# Designing a minibinder against a bacterial N-acetyltransferase

A proline set within a helix was the most distinctive residue of this site on a bacterial N-acetyltransferase. Around it lay small and hydrophobic side chains, bordered by charged residues in helices and loops. A 93-residue helical minibinder was edited against this target, with each trial made on the best design so far, here called the template. Every structure and binding effect was computed, and none was measured.

Target sequence: MPNPLTQVTLRGNRVRLEPLSLDHVDGLRLAAADSRETFRYTWVPEPNEADVVRYIESALSAHAAGTALPFATIRTDTETVVGTTRFMSAEYWMSPDGKPSDSMRPNAIEIGSTWLAASAQRTFVNTEAKLLMMSYAFEQLDVDRLFFKTDARNVASRANIERVGAKFEGILRHNMYSSDGANDGYRDSAYYSLLHDEWPAAKVSLLARLRD

Starting binder: MSEEEEKELQERFEKFKERFQALVEELKAKGVSPQDIEELNSLYREFDEDLQQALQQRHRRSPERLRRLLERLFEVYWEEMQELAEEFLEKAK

Here is the predicted structure of the unmutated complex.
Amino acid sequence: MPNPLTQVTLRGNRVRLEPLSLDHVDGLRLAAADSRETFRYTWVPEPNEADVVRYIESALSAHAAGTALPFATIRTDTETVVGTTRFMSAEYWMSPDGKPSDSMRPNAIEIGSTWLAASAQRTFVNTEAKLLMMSYAFEQLDVDRLFFKTDARNVASRANIERVGAKFEGILRHNMYSSDGANDGYRDSAYYSLLHDEWPAAKVSLLARLRD
Amino acid sequence: MSEEEEKELQERFEKFKERFQALVEELKAKGVSPQDIEELNSLYREFDEDLQQALQQRHRRSPERLRRLLERLFEVYWEEMQELAEEFLEKAK
């Protein structure tokens, strides 16, 4: 079955999202080493070649399975890999008449598995990366629903998700394993979503933030 | 999309374009810098690109979903253009 999540490079003014590949091993290793204190709630590979290769190969396996599209996040002013993000958890809904869609596009998709080197956090990088991915999801893939999840304890991530205009849906208990072993090893995840007709307002807001 | 709806959309687009052009000319006359004017023009190009893309992909949407998308595009871009213009006018004083 063809993979509907075809690799693509997303190009912005100061950020580029390239299809993740083994060419990014050294860049991601350095990004993962920048500071480890900011990665409490996210699985980030240890900053050595073997663990980074395994991380990339796992992401590429999810892509081959048709459920993810992983990217390396690059600052174009320095041509530096500063992290990674991905489309994931793609959903294809059965039509009311029981026939699958002919378009081979997902109805819903998640942006997730996002981490940035500490030096790239709280800069334009995350905002522009979100603009690029959300534009692609709503304007090229024409999804009905875009969603995000994060550890319910991760106040910074929840605030970032709210700032892109996504609306809180709830907390799923024992949604996955916690990355830090807290909560008896389980993660409760806060879920947020944005719907297709909500995207124009979110886009204009992101554009305004990038102007500053 | 019916012939009447297409004509109404074209009329709305032309009015929007005229209003934007008038806004740009007002800002120029009041001394807003060429760099700030270019920022407004860039925002108009974003609007135009989004509008054209929505129309190119109209076969993928119900007529109701398309109408809602188009209305949101006109509304939110105009609001941002006005806010930016107000900012630039204050800067030029």
């Amino acid at each position: 079955m063809p993979n509907p999540l075809t690799q693509v490079t997303l190009r912005g003014n100061r950020v580029r999202l390239e299809p993740l590949s083994l060419d990014h091993v050294d860049g991601l290793r350095l990004a993962a080493a920048d500071s480890r204190e900011t990665f409490r709630y996210t699985w980030v590979p240890e900053p050595n070649e073997a663990d980074v290769v395994r991380y990339i190969e796992s992401a590429l396996s999810a892509h081959a399975a048709g459920t993810a599209l992983p990217f390396a996040t690059i600052r174009t002013d320095t041509e530096t890999v500063v992290g990674t993000t991905r489309f994931m958890s793609a959903e294809y809904w059965m039509s009311p008449d029981g026939k699958p869609s002919d378009s081979m596009r997902p109805n819903a998709i998640e942006i997730g598995s996002t981490w940035l080197a500490a030096s790239a956090q709280r800069t334009f990088v995350n905002t522009e990366a979100k603009l690029l991915m959300m534009s692609y999801a709503f304007e090229q893939l024409d999804v009905d629903r875009l969603f995000f999840k994060t550890d319910a304890r991760n106040v910074a991530s929840r605030a970032n998700i709210e700032r892109v205009g996504a609306k809180f849906e709830g907390i799923l208990r024992h949604n996955m394993y916690s990355s830090d072993g807290a909560n008896d090893g389980y993660r409760d995840s806060a879920y947020y979503s944005l719907l297709h007709d909500e995207w124009p307002a979110a886009k204009v807001s992101l554009l305004a933030r990038l102007r500053d | 999309m019916s012939e009447e709806e297409e004509k109404e959309l074209q009329e709305r687009f032309e009015k929007f374009k005229e209003r934007f052009q008038a806004l740009v000319e007002e800002l120029k006359a009041k001394g807003v810098s060429p760099q700030d004017i270019e920022e407004l023009n860039s925002l108009y190009r974003e609007f135009d690109e989004d509008l054209q893309q929505a129309l190119q992909q109209r076969h993928r949407r119900s007529p109701e979903r398309l109408r809602r998308l188009l209305e949101r595009l006109f509304e939110v871009y105009w609001e941002e253009m006005q806010e930016l213009a107000e900012e630039f006018l204050e800067k030029a004083k």

The starting design, the first template, could not be placed on the target with confidence.

## 1. Y77→E and L84→F

Both edits fell in binder helix 3, where neither original residue had assignable contacts. Predicted affinity was lower, and the edits were dropped. The binder still had no reliable placement, so contacts could not explain the result.

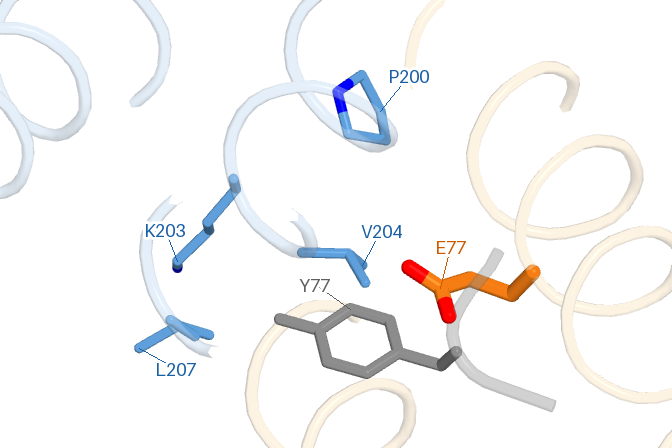
Y77→E with target P200, K203, V204 and L207, showing the old side chain in gray, the new one in orange and target residues in blue. Each close-up shows one of several predicted models, with close polar atoms joined by dashes; only those that persist from model to model count as bonds in the text.

## 2. E46→Y and Q53→N

These edits lay in binder helix 2, again with no dependable contacts beforehand. Predicted affinity was much higher, and this design became the template. The binder now had a defined position, with Y46 against target L207 and N53 just grazing target E139. An aromatic ring probably suited the leucine better than a carboxylate had, although neither edit was tested alone.

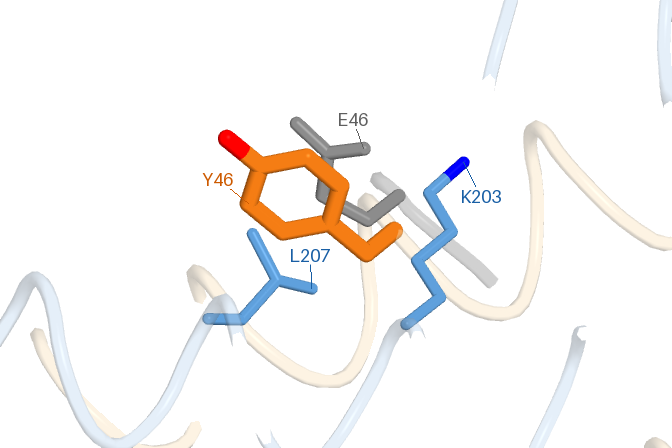
E46→Y with target K203 and L207.

## 3. R60→K and L73→K

R60, in binder helix 2, hydrogen-bonded to the backbone of target Q140 despite lying near the positive R105. L73, in helix 3, rested on the target's helical proline, P200. The pair lowered predicted affinity and was discarded.

K60 kept the backbone bond, but K73 gave up the proline contact and sat near target K203. Other contacts shifted too, with binder L69 leaving target H196 and binder E80 losing its salt bridge to target R211. Trading hydrophobic contact for charge repulsion at position 73 was a plausible cause, though not an isolated one.

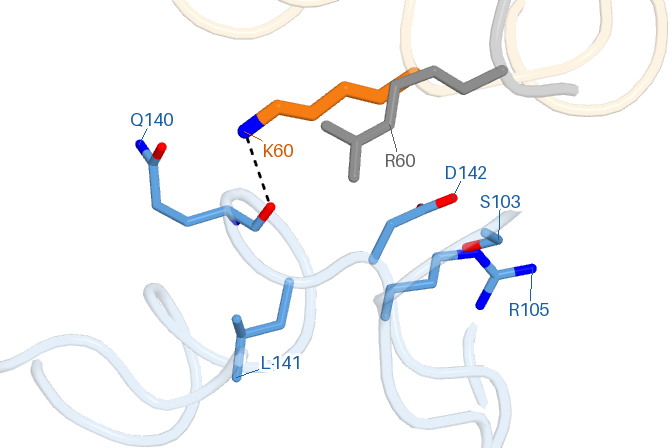
R60→K with target R105, Q140 and D142.

## 4. Y46→L and R65→K

Binder Y46 lay against target L207, while R65, in helix 3, formed a salt bridge with target D144 close to R105. With both replaced, predicted affinity fell, so the template stood.

L46 still reached L207, but K65 had no lasting partner. Binder R61 gained bonds to target D142 and D144, while binder D50 lost its packing against target K203. The smaller side chain at 46 or the lost bridge at 65 could have been responsible.

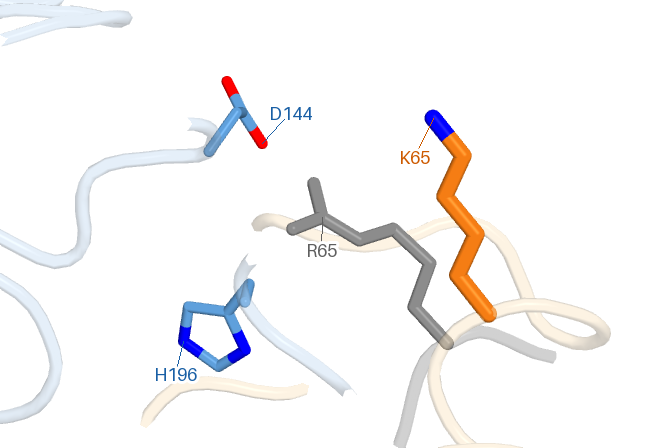
R65→K with target D144 and H196.

## 5. E80→I

E80, in binder helix 3, leaned against target V204 and formed a salt bridge with R211. Isoleucine gave a much lower predicted affinity and was rejected. The binder could no longer be placed reliably. Glutamate probably suited this boundary because its methylenes could meet the valine while its tip stayed polar, whereas isoleucine was branched and wholly nonpolar.

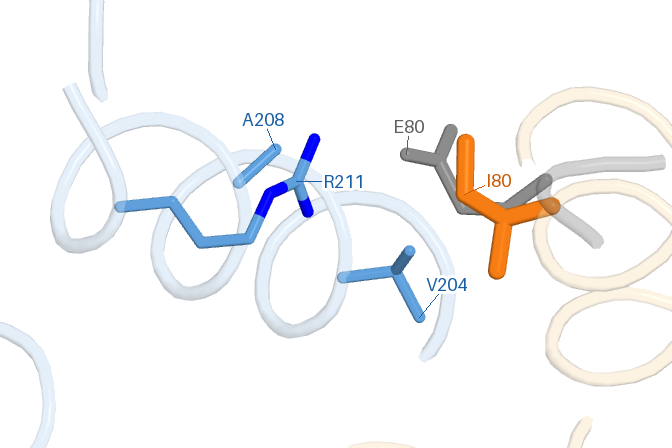
E80→I with target V204, A208 and R211.

## 6. L84→K

One turn further along binder helix 3, L84 lay against target R211. Predicted affinity was lower with lysine, and the leucine stayed. K84 made no persistent contact, and the bridge from binder E80 to R211 also disappeared. Leucine likely gave the arginine a neutral surface to rest on, which another positive side chain could not.

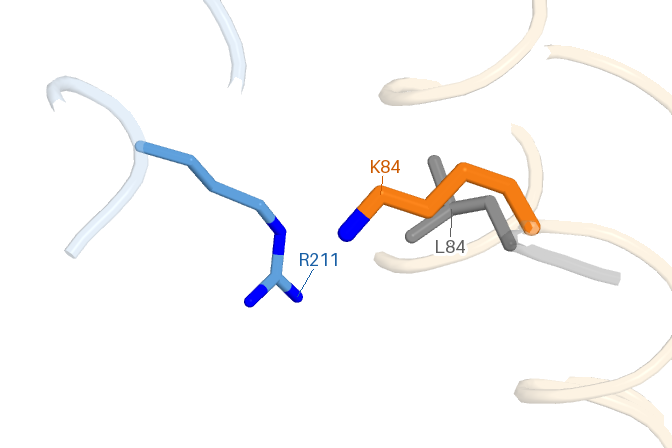
L84→K with target R211.

## 7. E39→N

From binder helix 2, E39 both contacted target R211 and paired with its charge. Asparagine left predicted affinity about the same and was not adopted. N39 still touched the arginine without the salt bridge, suggesting that this particular ion pair contributed little.

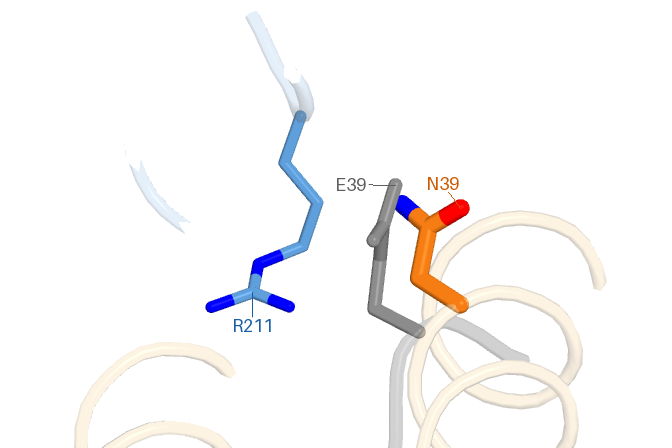
E39→N with target R211.

## 8. R61→E

R61, in the loop between binder helices 2 and 3, made a salt bridge with target D142 and a hydrogen bond to H196. Reversing its charge lowered predicted affinity, so arginine was retained. E61 lost both interactions and placed a negative charge beside D142. This acidic target loop appeared to favor a positive hydrogen-bond donor.

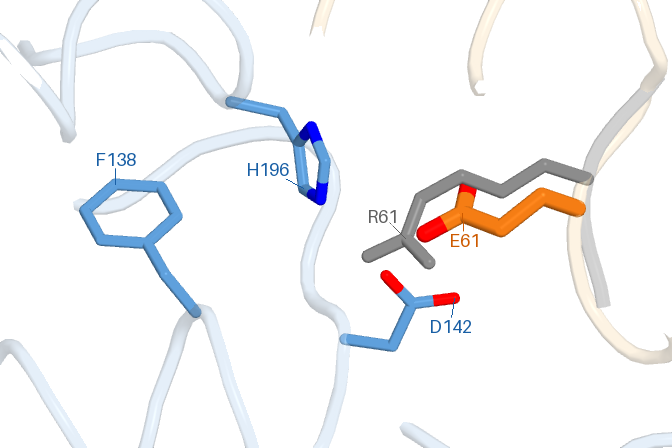
R61→E with target F138, D142 and H196.

## 9. Q57→K and R72→K

Q57, in binder helix 2, hydrogen-bonded to the backbone of target E139. R72, in helix 3, only brushed target D197, P200 and A201. Together the lysines gave a much higher predicted affinity, and both entered the template.

K57 kept the backbone bond and added contact with target D142, while K72 settled against P200. Binder R61 gained a bond to the D142 backbone and a salt bridge to target D144, although binder E39 lost its bridge to R211. Extra positive charge near the acidic loop and a closer fit at the proline may both have helped, but their shares could not be separated.

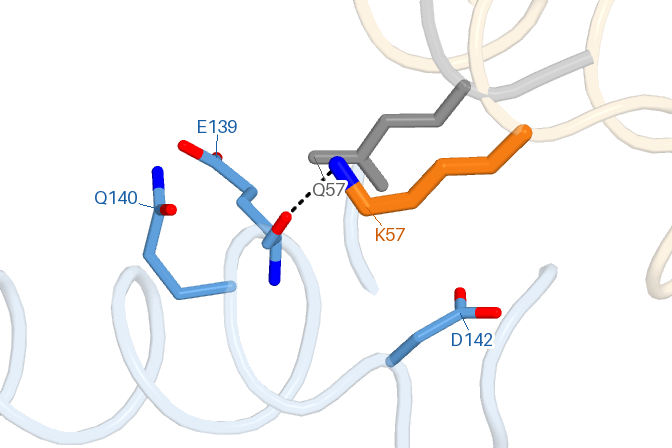
Q57→K with target E139, Q140 and D142.

## 10. L69→Y

L69, in binder helix 3, sat against target H196 and P200. Predicted affinity rose with tyrosine, which was carried forward. Y69 had the same partners, so the likely benefit was in fit, with a flat aromatic face covering the histidine and proline rings better than leucine could.

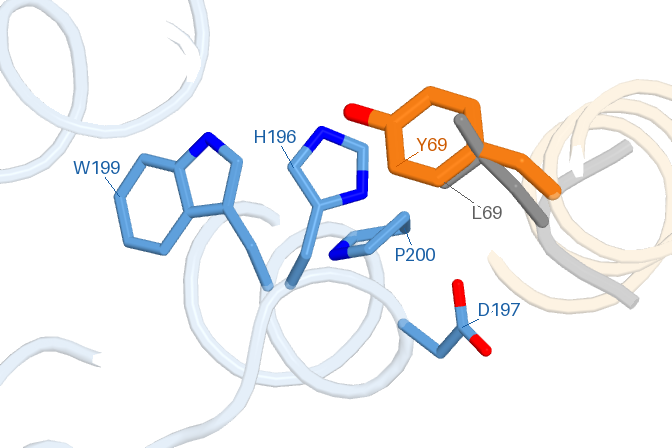
L69→Y with target H196, D197, W199 and P200.

## 11. E79→P

E79, in binder helix 3, had no regular contact with the target. Predicted affinity was essentially unchanged, and the template was kept. P79 made no lasting contact either, although helix 2 shifted, with binder D50 moving from target K203 toward E139. Proline usually strains a helix, so this tolerance deserved caution.

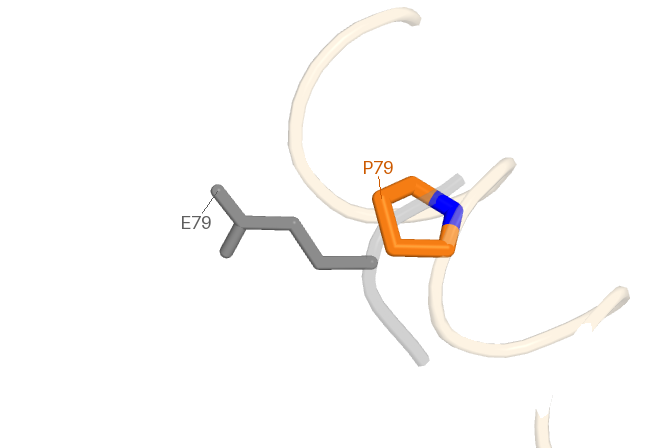
E79→P, with no target residue close enough to be drawn.

## 12. Y46→H and V76→A

Binder Y46 contacted target L207, and V76, in helix 3, met target P200, A201 and V204. The two edits made little difference to predicted affinity and were set aside. H46 preserved the L207 contact, while A76 kept P200 and A201 but lost V204. Both smaller residues may have been adequate, or their effects may have cancelled.

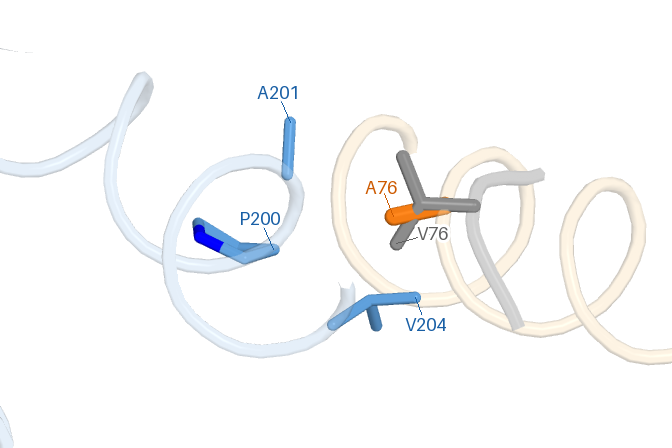
V76→A with target P200, A201 and V204.

## 13. D50→K and N53→Y

In binder helix 2, D50 lay against target K203 and formed a salt bridge with it, despite the nearby negative E139. N53 hydrogen-bonded to the E139 backbone. Predicted affinity dropped sharply, and neither edit was kept.

The model no longer gave a trustworthy binding position. Lysine may have repelled K203, and tyrosine may have been too bulky where asparagine had fitted. Either could have been enough.

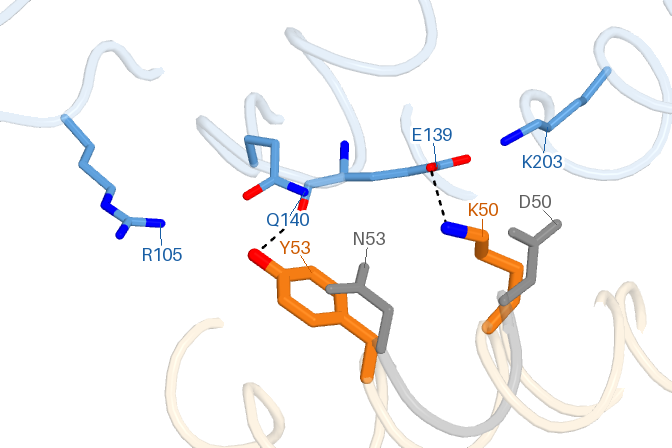
D50→K and N53→Y with target R105, E139, Q140 and K203.

## 14. K57→Y

Binder K57 donated a hydrogen bond to the backbone of target E139. With tyrosine, predicted affinity stayed about level, and the template kept its lysine. Y57 lay against target R105, Q140 and D142, while binder D50 and N53 lost their polar bonds to target K203 and E139. New packing may have offset those losses, and a positive charge at 57 seemed dispensable.

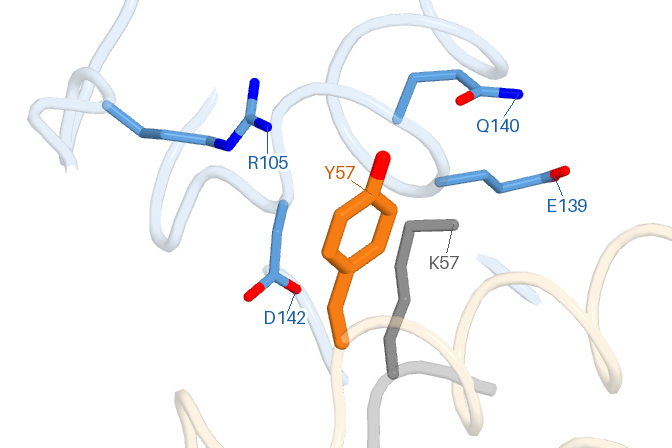
K57→Y with target R105, E139, Q140 and D142.

## 15. R65→K and V76→A

In this template, binder R65 only skimmed target D144, while V76 contacted target P200, A201 and V204. The combination had higher predicted affinity and became the template.

K65 had no stable partner, and A76 kept all of valine's. Binder E39 regained its bridge to target R211, and binder K72 reached target D197. Alanine may have let the helices sit closer. However, R65→K in trial 4 and V76→A in trial 12 had brought no gain when paired with edits at 46, so neither could be credited alone.

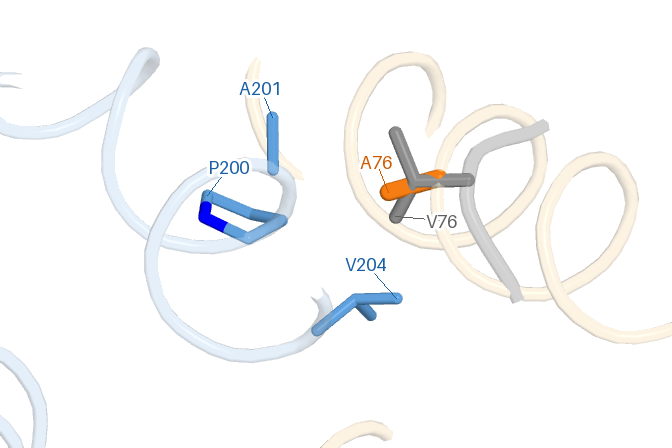
V76→A with target P200, A201 and V204.

## What this target wants from a binder

The best design came from trial 15 and carried E46→Y, Q53→N, Q57→K, R65→K, L69→Y, R72→K and V76→A. Its modelled interface was confident, and its predicted affinity was much higher than at the start.

Final binder: MSEEEEKELQERFEKFKERFQALVEELKAKGVSPQDIEELNSLYRYFDEDLQNALQKRHRRSPEKLRRYLEKLFEAYWEEMQELAEEFLEKAK

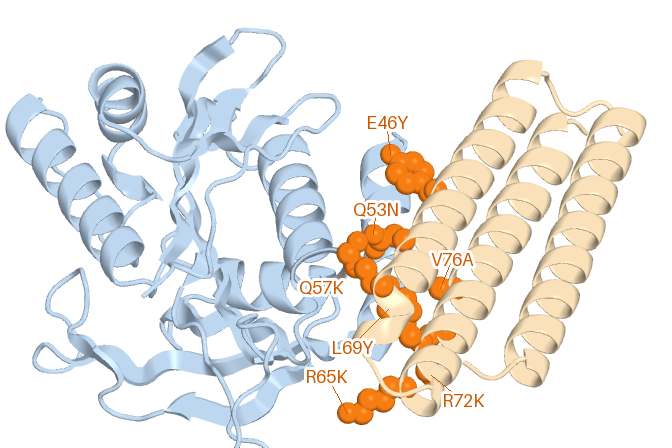
The final complex, with the target in pale blue, the binder in pale orange and side chains that differ from the start as orange spheres.

The predictions favored close, largely nonpolar contact along the target helix from H196 to L207. Binder helix 3 supplied an aromatic ring at 69, the lysine chain at 72, leucine at 73, a small residue at 76 and tyrosine at 77. From helix 2, a ring at 46 suited target L207, though that evidence came from paired edits.

Around this core, the predictions favored arginine at binder 61 for target D142 and D144, backbone hydrogen-bond donors at 53 and 60, and an acid at 50 facing target K203. Glutamate was preferred at 80, although in the final model it touched only V204, while binder E39 and E87 paired with target R211. Leucine at 84 gave that arginine a neutral surface. Positions 39, 57 and 79 tolerated the alternatives tried.

The predictions argued against isoleucine at binder 80, an acid at 61 and lysine at 84. Less certainly, because the edits came in pairs, they disfavored positive charge at 50 or 73, near target K203, and a bulky ring at 53.